The target is a DUF4269 domain-containing protein from Flavobacteriaceae.

Target sequence: MDLDFTAIAYLKTGSAVQQQVYHTLTTHDVLECLEGYSPVVVGTFPLDIAIETSDIDIACHCMDIEVFQARVQAHFKNCRGFTDLIFSLRTEQTYVANFILDHFPIEIFAQTIPVAEQYGYRHMLIEHAILLERGPEFKAQVIALKRAGLKTEPTFAKLLGLTGDPYESLLTYK

Starting minibinder: YFTEEEVFELLDEVNKNVLPSNKKPSDITDKQIKILYKYLVKEYPGLEYISEDEFIKIYRKWAKSR

All structures and outcomes here come from comparing computed models, and none is measured.

Q: The binder's Leu19 touches target Ile65 and Glu66, and its Leu36 touches target Phe87. Its Tyr39 lies against target Phe87, Leu89, Val96 and Phe109 and hydrogen-bonds to Glu107. What does p.Leu19Phe/p.Asn22Lys/p.Leu36Ile/p.Tyr39His do?

A: Predicted binding is essentially unchanged, so the starting design stays. His39 keeps the hydrophobic neighbours and the hydrogen bond, suggesting that another polar ring can serve here. Ile36 adds target Leu85, while Phe19 loses target Ile65.

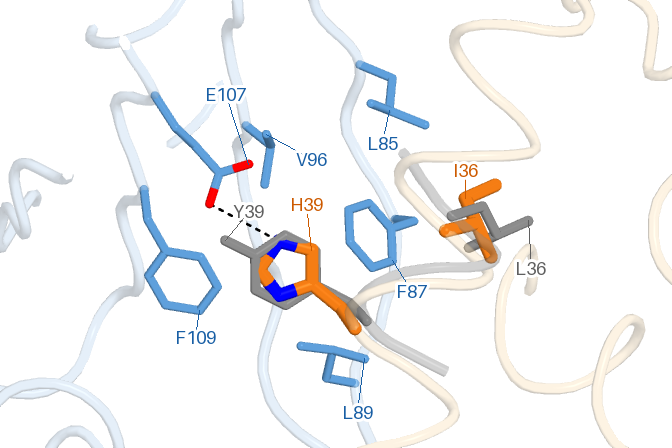
p.Tyr39His/p.Leu36Ile near target Leu85, Phe87 and Glu107, with old side chains gray, new ones orange and target residues blue. In every panel, a dashed line is a polar contact in that particular model; a bond that most other predictions lack is treated as absent in the text.

Q: In the binder's first helix, Asn15 has no stable partner and Val18 grazes target Ile86 and Phe87. What follows from p.Asn15Ala/p.Val18Gly?

A: Predicted binding stays about level. Gly18 remains marginal, and binder Leu19 leaves target Ile65 and Glu66, so those contacts probably contribute little.

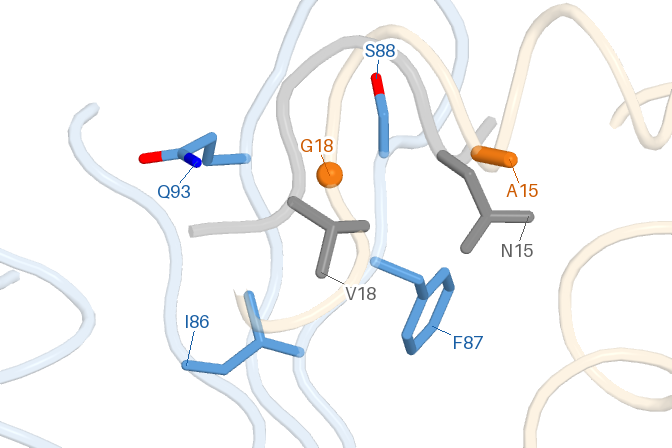
p.Val18Gly/p.Asn15Ala beside target Ile86, Phe87 and Ser88.

Q: In the binder's second helix, Gln32 hydrogen-bonds to the backbone of target Asp84 and touches Leu85. Binder Glu43 meets target Leu89 and holds Arg90 by a salt bridge and a backbone hydrogen bond. How does p.Gln32Ser/p.Glu43Leu fare?

A: Predicted binding is greatly reduced. Ser32 keeps the old contacts and adds a bond to target Thr83, while Leu43 touches target Leu89 and Arg90 without polar bonds. The contacts alone do not explain so large a drop.

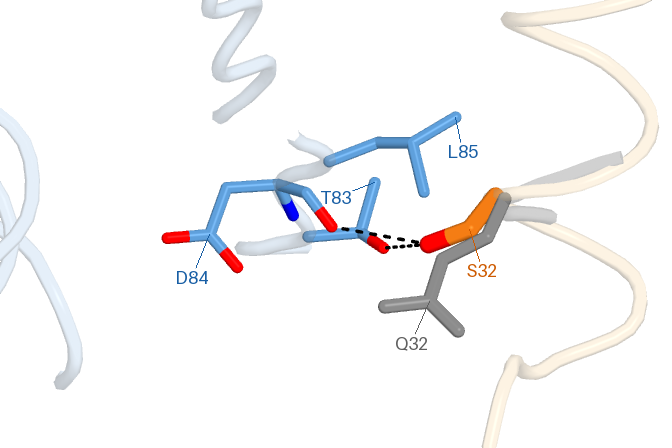
p.Gln32Ser with target Thr83, Asp84 and Leu85.

Q: Binder Ile33 makes no lasting target contact, whereas Glu43 pairs with target Arg90. What happens with p.Ile33Ala/p.Glu43Ala?

A: Predicted binding is improved, making this the best design so far. Ala43 rests against target Arg90, which now hydrogen-bonds to the backbone of binder Lys42, and binder Lys31 bonds to the backbone of target Gly81. The salt bridge appears dispensable. A smaller side chain may let the helix settle differently, though neither change is tested alone.

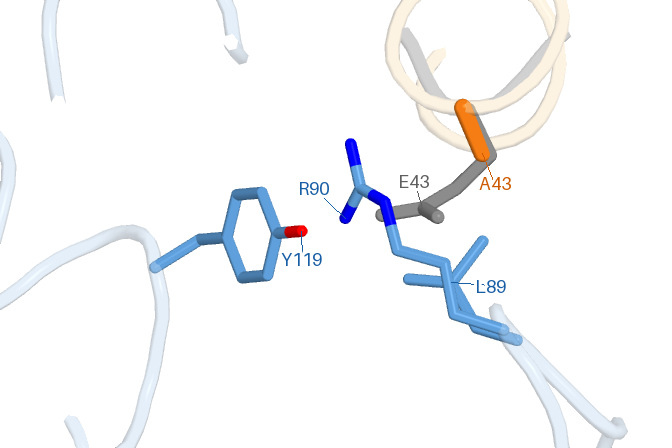
p.Glu43Ala near target Leu89, Arg90 and Tyr119.

Q: Binder Tyr39 bonds to target Glu107 and Ala43 touches target Arg90, while the binder's loop residues Leu47 and Tyr49 lack steady partners. What comes of p.Tyr39His/p.Ala43Glu/p.Leu47Ile/p.Tyr49Asp?

A: This round reduces predicted binding. His39 keeps its bond and Glu43 regains the salt bridge, but binder Lys42 loses its backbone bond to target Arg90. Undoing the alanine may contribute, although the other changes could share the cost.

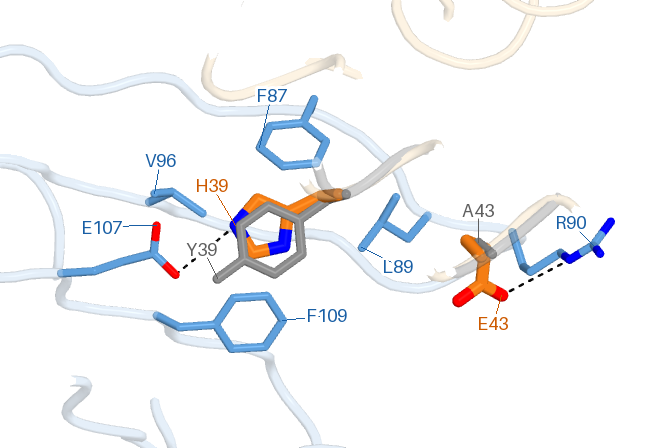
p.Tyr39His/p.Ala43Glu among target Phe87, Leu89, Arg90 and Glu107.

Q: In the best design so far, binder Val18 leans on target Ile86 and Phe87, and the binder's Lys23 has no regular contact. Does p.Val18Gly/p.Lys23Ile matter?

A: It leaves predicted binding about the same. Gly18 only skims the target strand, so the valine's packing seems expendable.

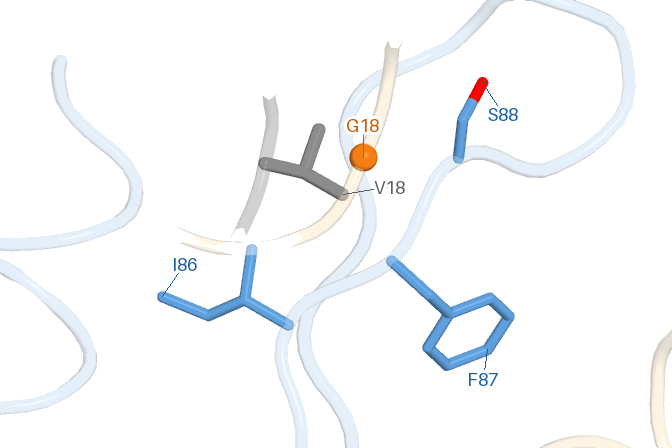
p.Val18Gly opposite target Ile86, Phe87 and Ser88.

Q: Binder Lys31 hydrogen-bonds to target Thr83 and the Gly81 backbone. The binder's Glu13 and Leu40 brush target Ser88 and Leu89 respectively, and its Ala43 meets target Arg90. What about p.Glu13Asp/p.Lys31Ile/p.Leu40Val/p.Ala43Ile?

A: Predicted binding is roughly unchanged. Ile31 touches target Thr83 without hydrogen bonds, Ile43 rests on target Leu89, and Asp13 and Val40 have no stable contact. The lysine's bonds are probably optional.

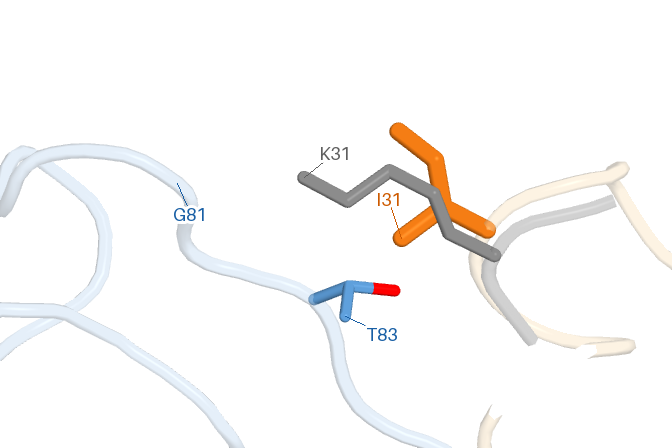
p.Lys31Ile by target Gly81 and Thr83.

Q: Binder Gln32 bonds to the target's Asp84 backbone, and binder Ala43 sits against target Arg90. What is the effect of p.Gln32Tyr/p.Ala43Glu?

A: The pair reduces predicted binding. Tyr32 lies on target Thr83 and Leu85 without the backbone bond, and Glu43 restores the salt bridge. A slender amide may suit this strand better than a bulky ring, but the glutamate could also be responsible.

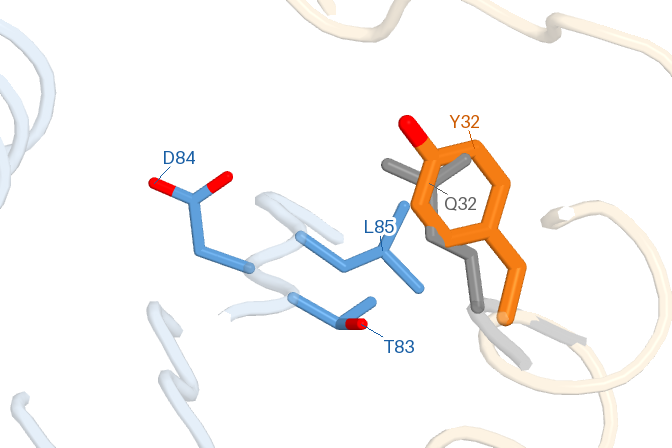
p.Gln32Tyr alongside target Thr83, Asp84 and Leu85.

Q: Binder Val14 shares a backbone-to-backbone hydrogen bond with target Ser88, and Lys31 bonds to target Gly81 and Thr83. Binder Pro20 and Arg60 have no steady partners. How does p.Val14Leu/p.Pro20Leu/p.Lys31Asn/p.Arg60Lys compare?

A: There is little difference in predicted binding. Leu14 and Leu20 only graze the target, and Asn31 simply touches target Thr83, again suggesting a tolerant position.

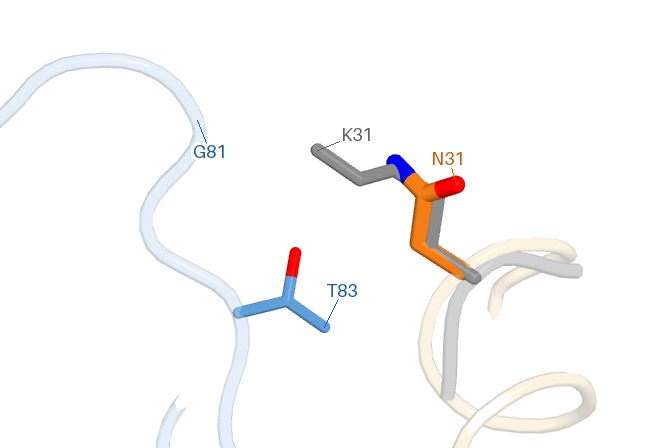
p.Lys31Asn next to target Gly81 and Thr83.

Q: With binder Val14 bonded to target Ser88, and binder Leu36 covering target Leu85 and Phe87, what does p.Val14Asn/p.Leu36Ile bring?

A: Predicted binding is reduced. Asn14 hardly reaches target Ser88, and Ile36 loses target Phe87. That lost hydrophobic contact may matter, since Ile36 retains it in the neutral first round, but the asparagine cannot be ruled out.

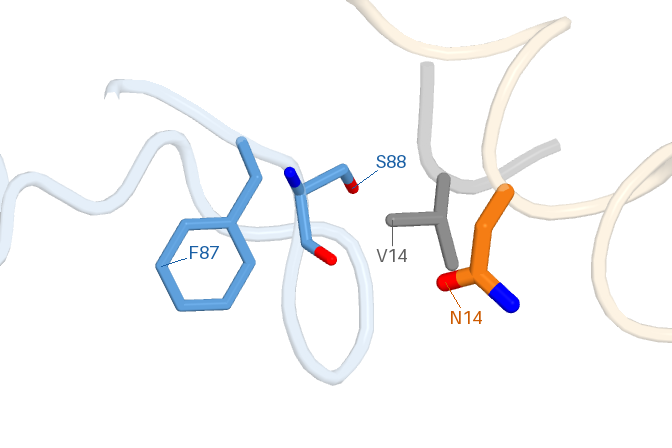
p.Val14Asn near target Phe87 and Ser88.

Q: Binder Lys42 touches target Tyr167 and bonds through its backbone to Arg90, while binder Val14 bonds to target Ser88. What results from p.Val14Leu/p.Lys42Glu?

A: Predicted binding holds roughly steady. Leu14 gives up its bond, but Glu42 preserves the lysine's contacts, probably because they do not depend on a positive charge.

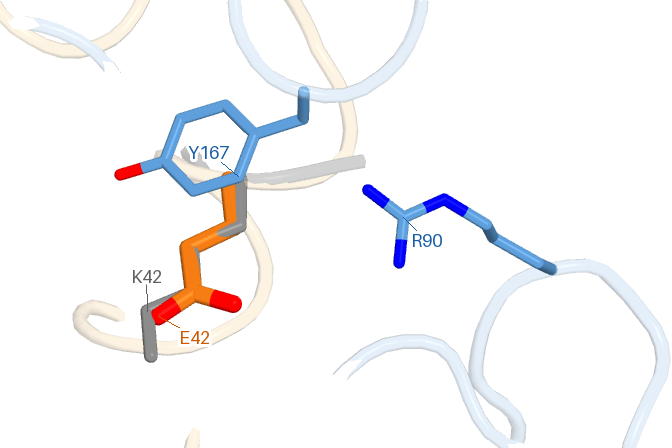
p.Lys42Glu with target Arg90 and Tyr167.

Q: Binder Lys42 and Ala43 both contact target Arg90. What if both become acidic, in p.Lys42Glu/p.Ala43Glu?

A: Predicted binding is effectively unchanged. Glu42 touches target Tyr167 but loses the backbone bond, and Glu43 meets target Arg90 without a salt bridge. Negative charge near this arginine brings no apparent benefit, yet Glu43 is not always costly.

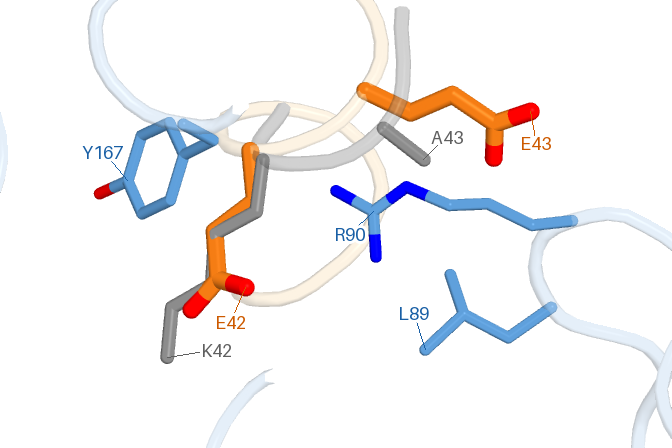
p.Lys42Glu/p.Ala43Glu beside target Leu89, Arg90 and Tyr167.

Q: Binder Ile35 nestles against target Thr83, Val96 and Asn98. The binder's Gln32, Lys42 and Pro45 have partners that include target Asp84, Tyr167 and Asp165 respectively. How does p.Gln32Trp/p.Ile35Asn/p.Lys42Ser/p.Pro45Lys turn out?

A: Predicted binding is sharply reduced. The binder cannot be placed reliably, so its new contacts are unknown. Polar Asn35 facing target Val96, or bulky Trp32 at the strand, could plausibly disturb the fit.

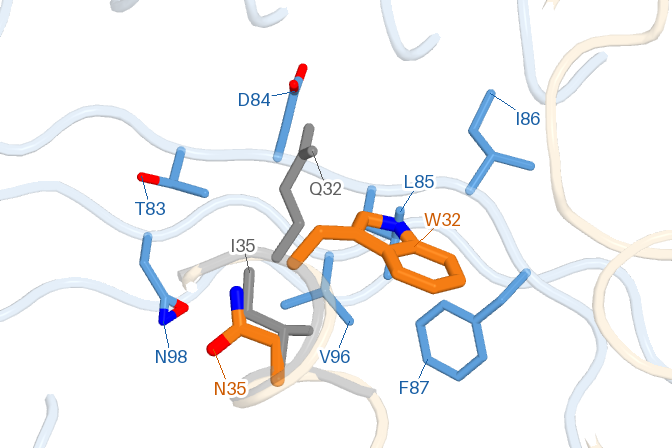
p.Ile35Asn/p.Gln32Trp overlaid on the earlier design's pose, near target Asp84, Leu85, Val96 and Asn98.

Q: Binder Pro45, in the loop after the second helix, touches target Asp165. Binder Glu6, Asn15 and Arg66 have no consistent contacts. What does p.Glu6Gln/p.Asn15Ala/p.Pro45Tyr/p.Arg66Gln do?

A: It improves predicted binding and becomes the best design so far. Tyr45 spreads over target Gly164, Asp165 and Pro166 and hydrogen-bonds to the Gly164 backbone. Aromatic rings often pack well against proline, and the other new residues still lack partners, so tyrosine is the likeliest contributor, though it is not tested alone.

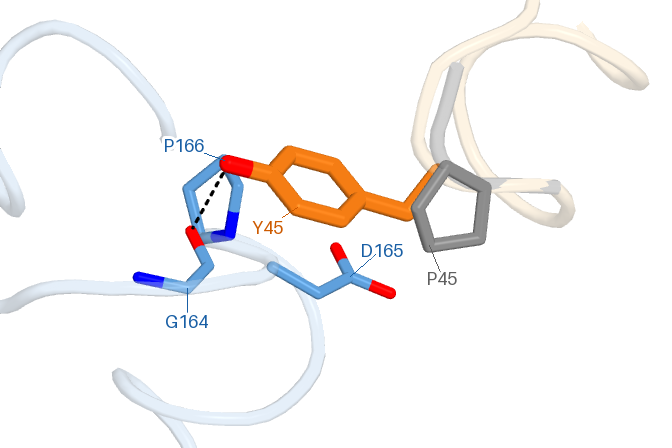
p.Pro45Tyr at target Gly164, Asp165 and Pro166.

Q: Binder Lys38 forms salt bridges with target Asp55 and Glu107. The binder's Ile35 and Leu36 cover the target strands around Val96 and Phe87, and its Tyr45 lies on the target's Gly164 loop. What follows from p.Ile35Met/p.Leu36Trp/p.Lys38His/p.Tyr45Arg?

A: Predicted binding is heavily reduced, and no trustworthy arrangement of the complex emerges. Mostly neutral histidine would probably weaken the salt bridges, and tryptophan may crowd the strands, but the cause remains unresolved.

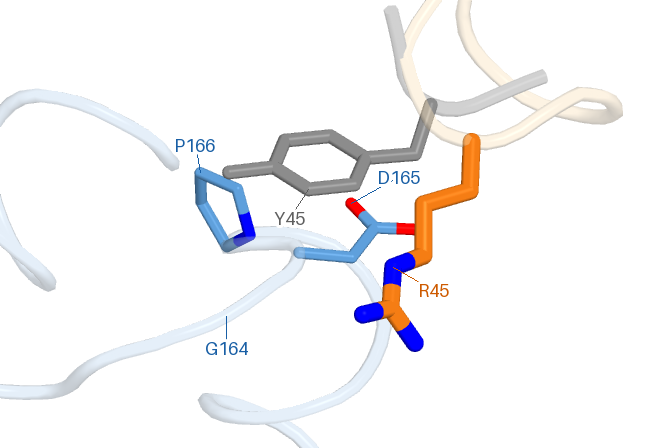
p.Tyr45Arg with target Gly164, Asp165 and Pro166.

Q: Binder Gln32 hydrogen-bonds to the target's Asp84 backbone, and binder Tyr39 to target Glu107. How does p.Gln32Asp/p.Tyr39Phe fare?

A: The result is much reduced predicted binding. Asp32 keeps only target Leu85, Phe39 loses target Glu107 and Val96, and binder Lys38 no longer pairs with target Asp55. Neither new side chain normally donates a hydrogen bond, which may explain their combined cost.

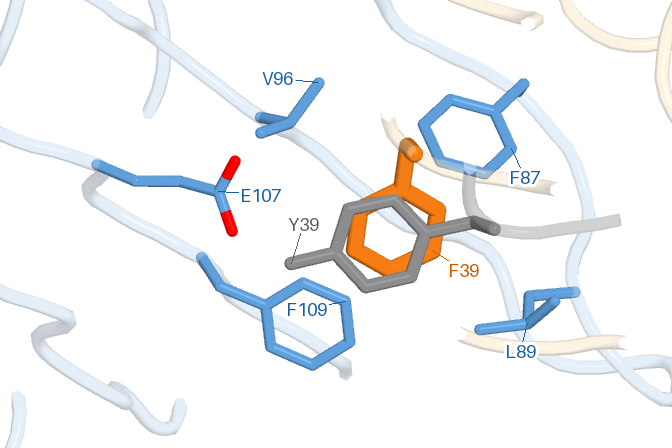
p.Tyr39Phe among target Phe87, Leu89, Val96, Glu107 and Phe109.

The best design overall carries p.Glu6Gln/p.Asn15Ala/p.Ile33Ala/p.Glu43Ala/p.Pro45Tyr/p.Arg66Gln, with improved predicted binding over the start and a confidently modelled interface.

Final sequence: YFTEEQVFELLDEVAKNVLPSNKKPSDITDKQAKILYKYLVKAYYGLEYISEDEFIKIYRKWAKSQ

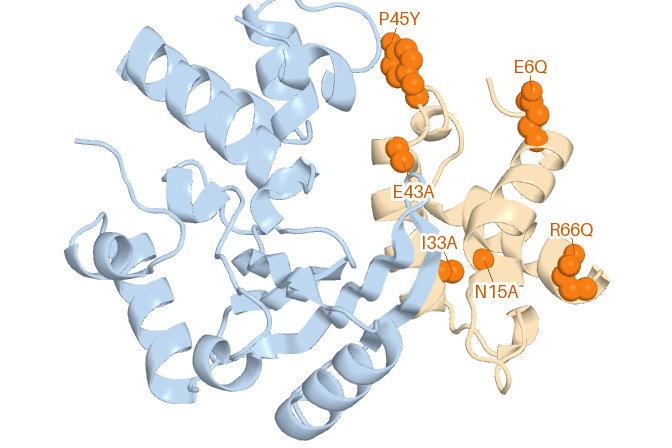
The final complex, with the target pale blue, the binder pale orange and side chains that differ from the start as orange spheres.

The predictions favor a binder helix laid across the target's strands, with aliphatic Ile35 and Leu36 against target Val96 and Phe87. Around these they favor a hydrogen-bonding glutamine at binder position 32 for the target's Asp84 backbone, a positive Lys38 for target Asp55 and Glu107, and a ring at 39 that can donate a hydrogen bond to that same glutamate. A small Ala43 beside target Arg90 and an aromatic Tyr45 on the target's Gly164–Pro166 stretch accompany the gains, while binder positions 18, 31 and 42 appear more tolerant.

The models disfavor replacing Gln32, and combinations that strip the hydroxyl from Tyr39, neutralize Lys38, make position 35 polar or enlarge position 36. A salt bridge to target Arg90 shows no predicted advantage. Since every round combines changes, these preferences for single positions remain inferences.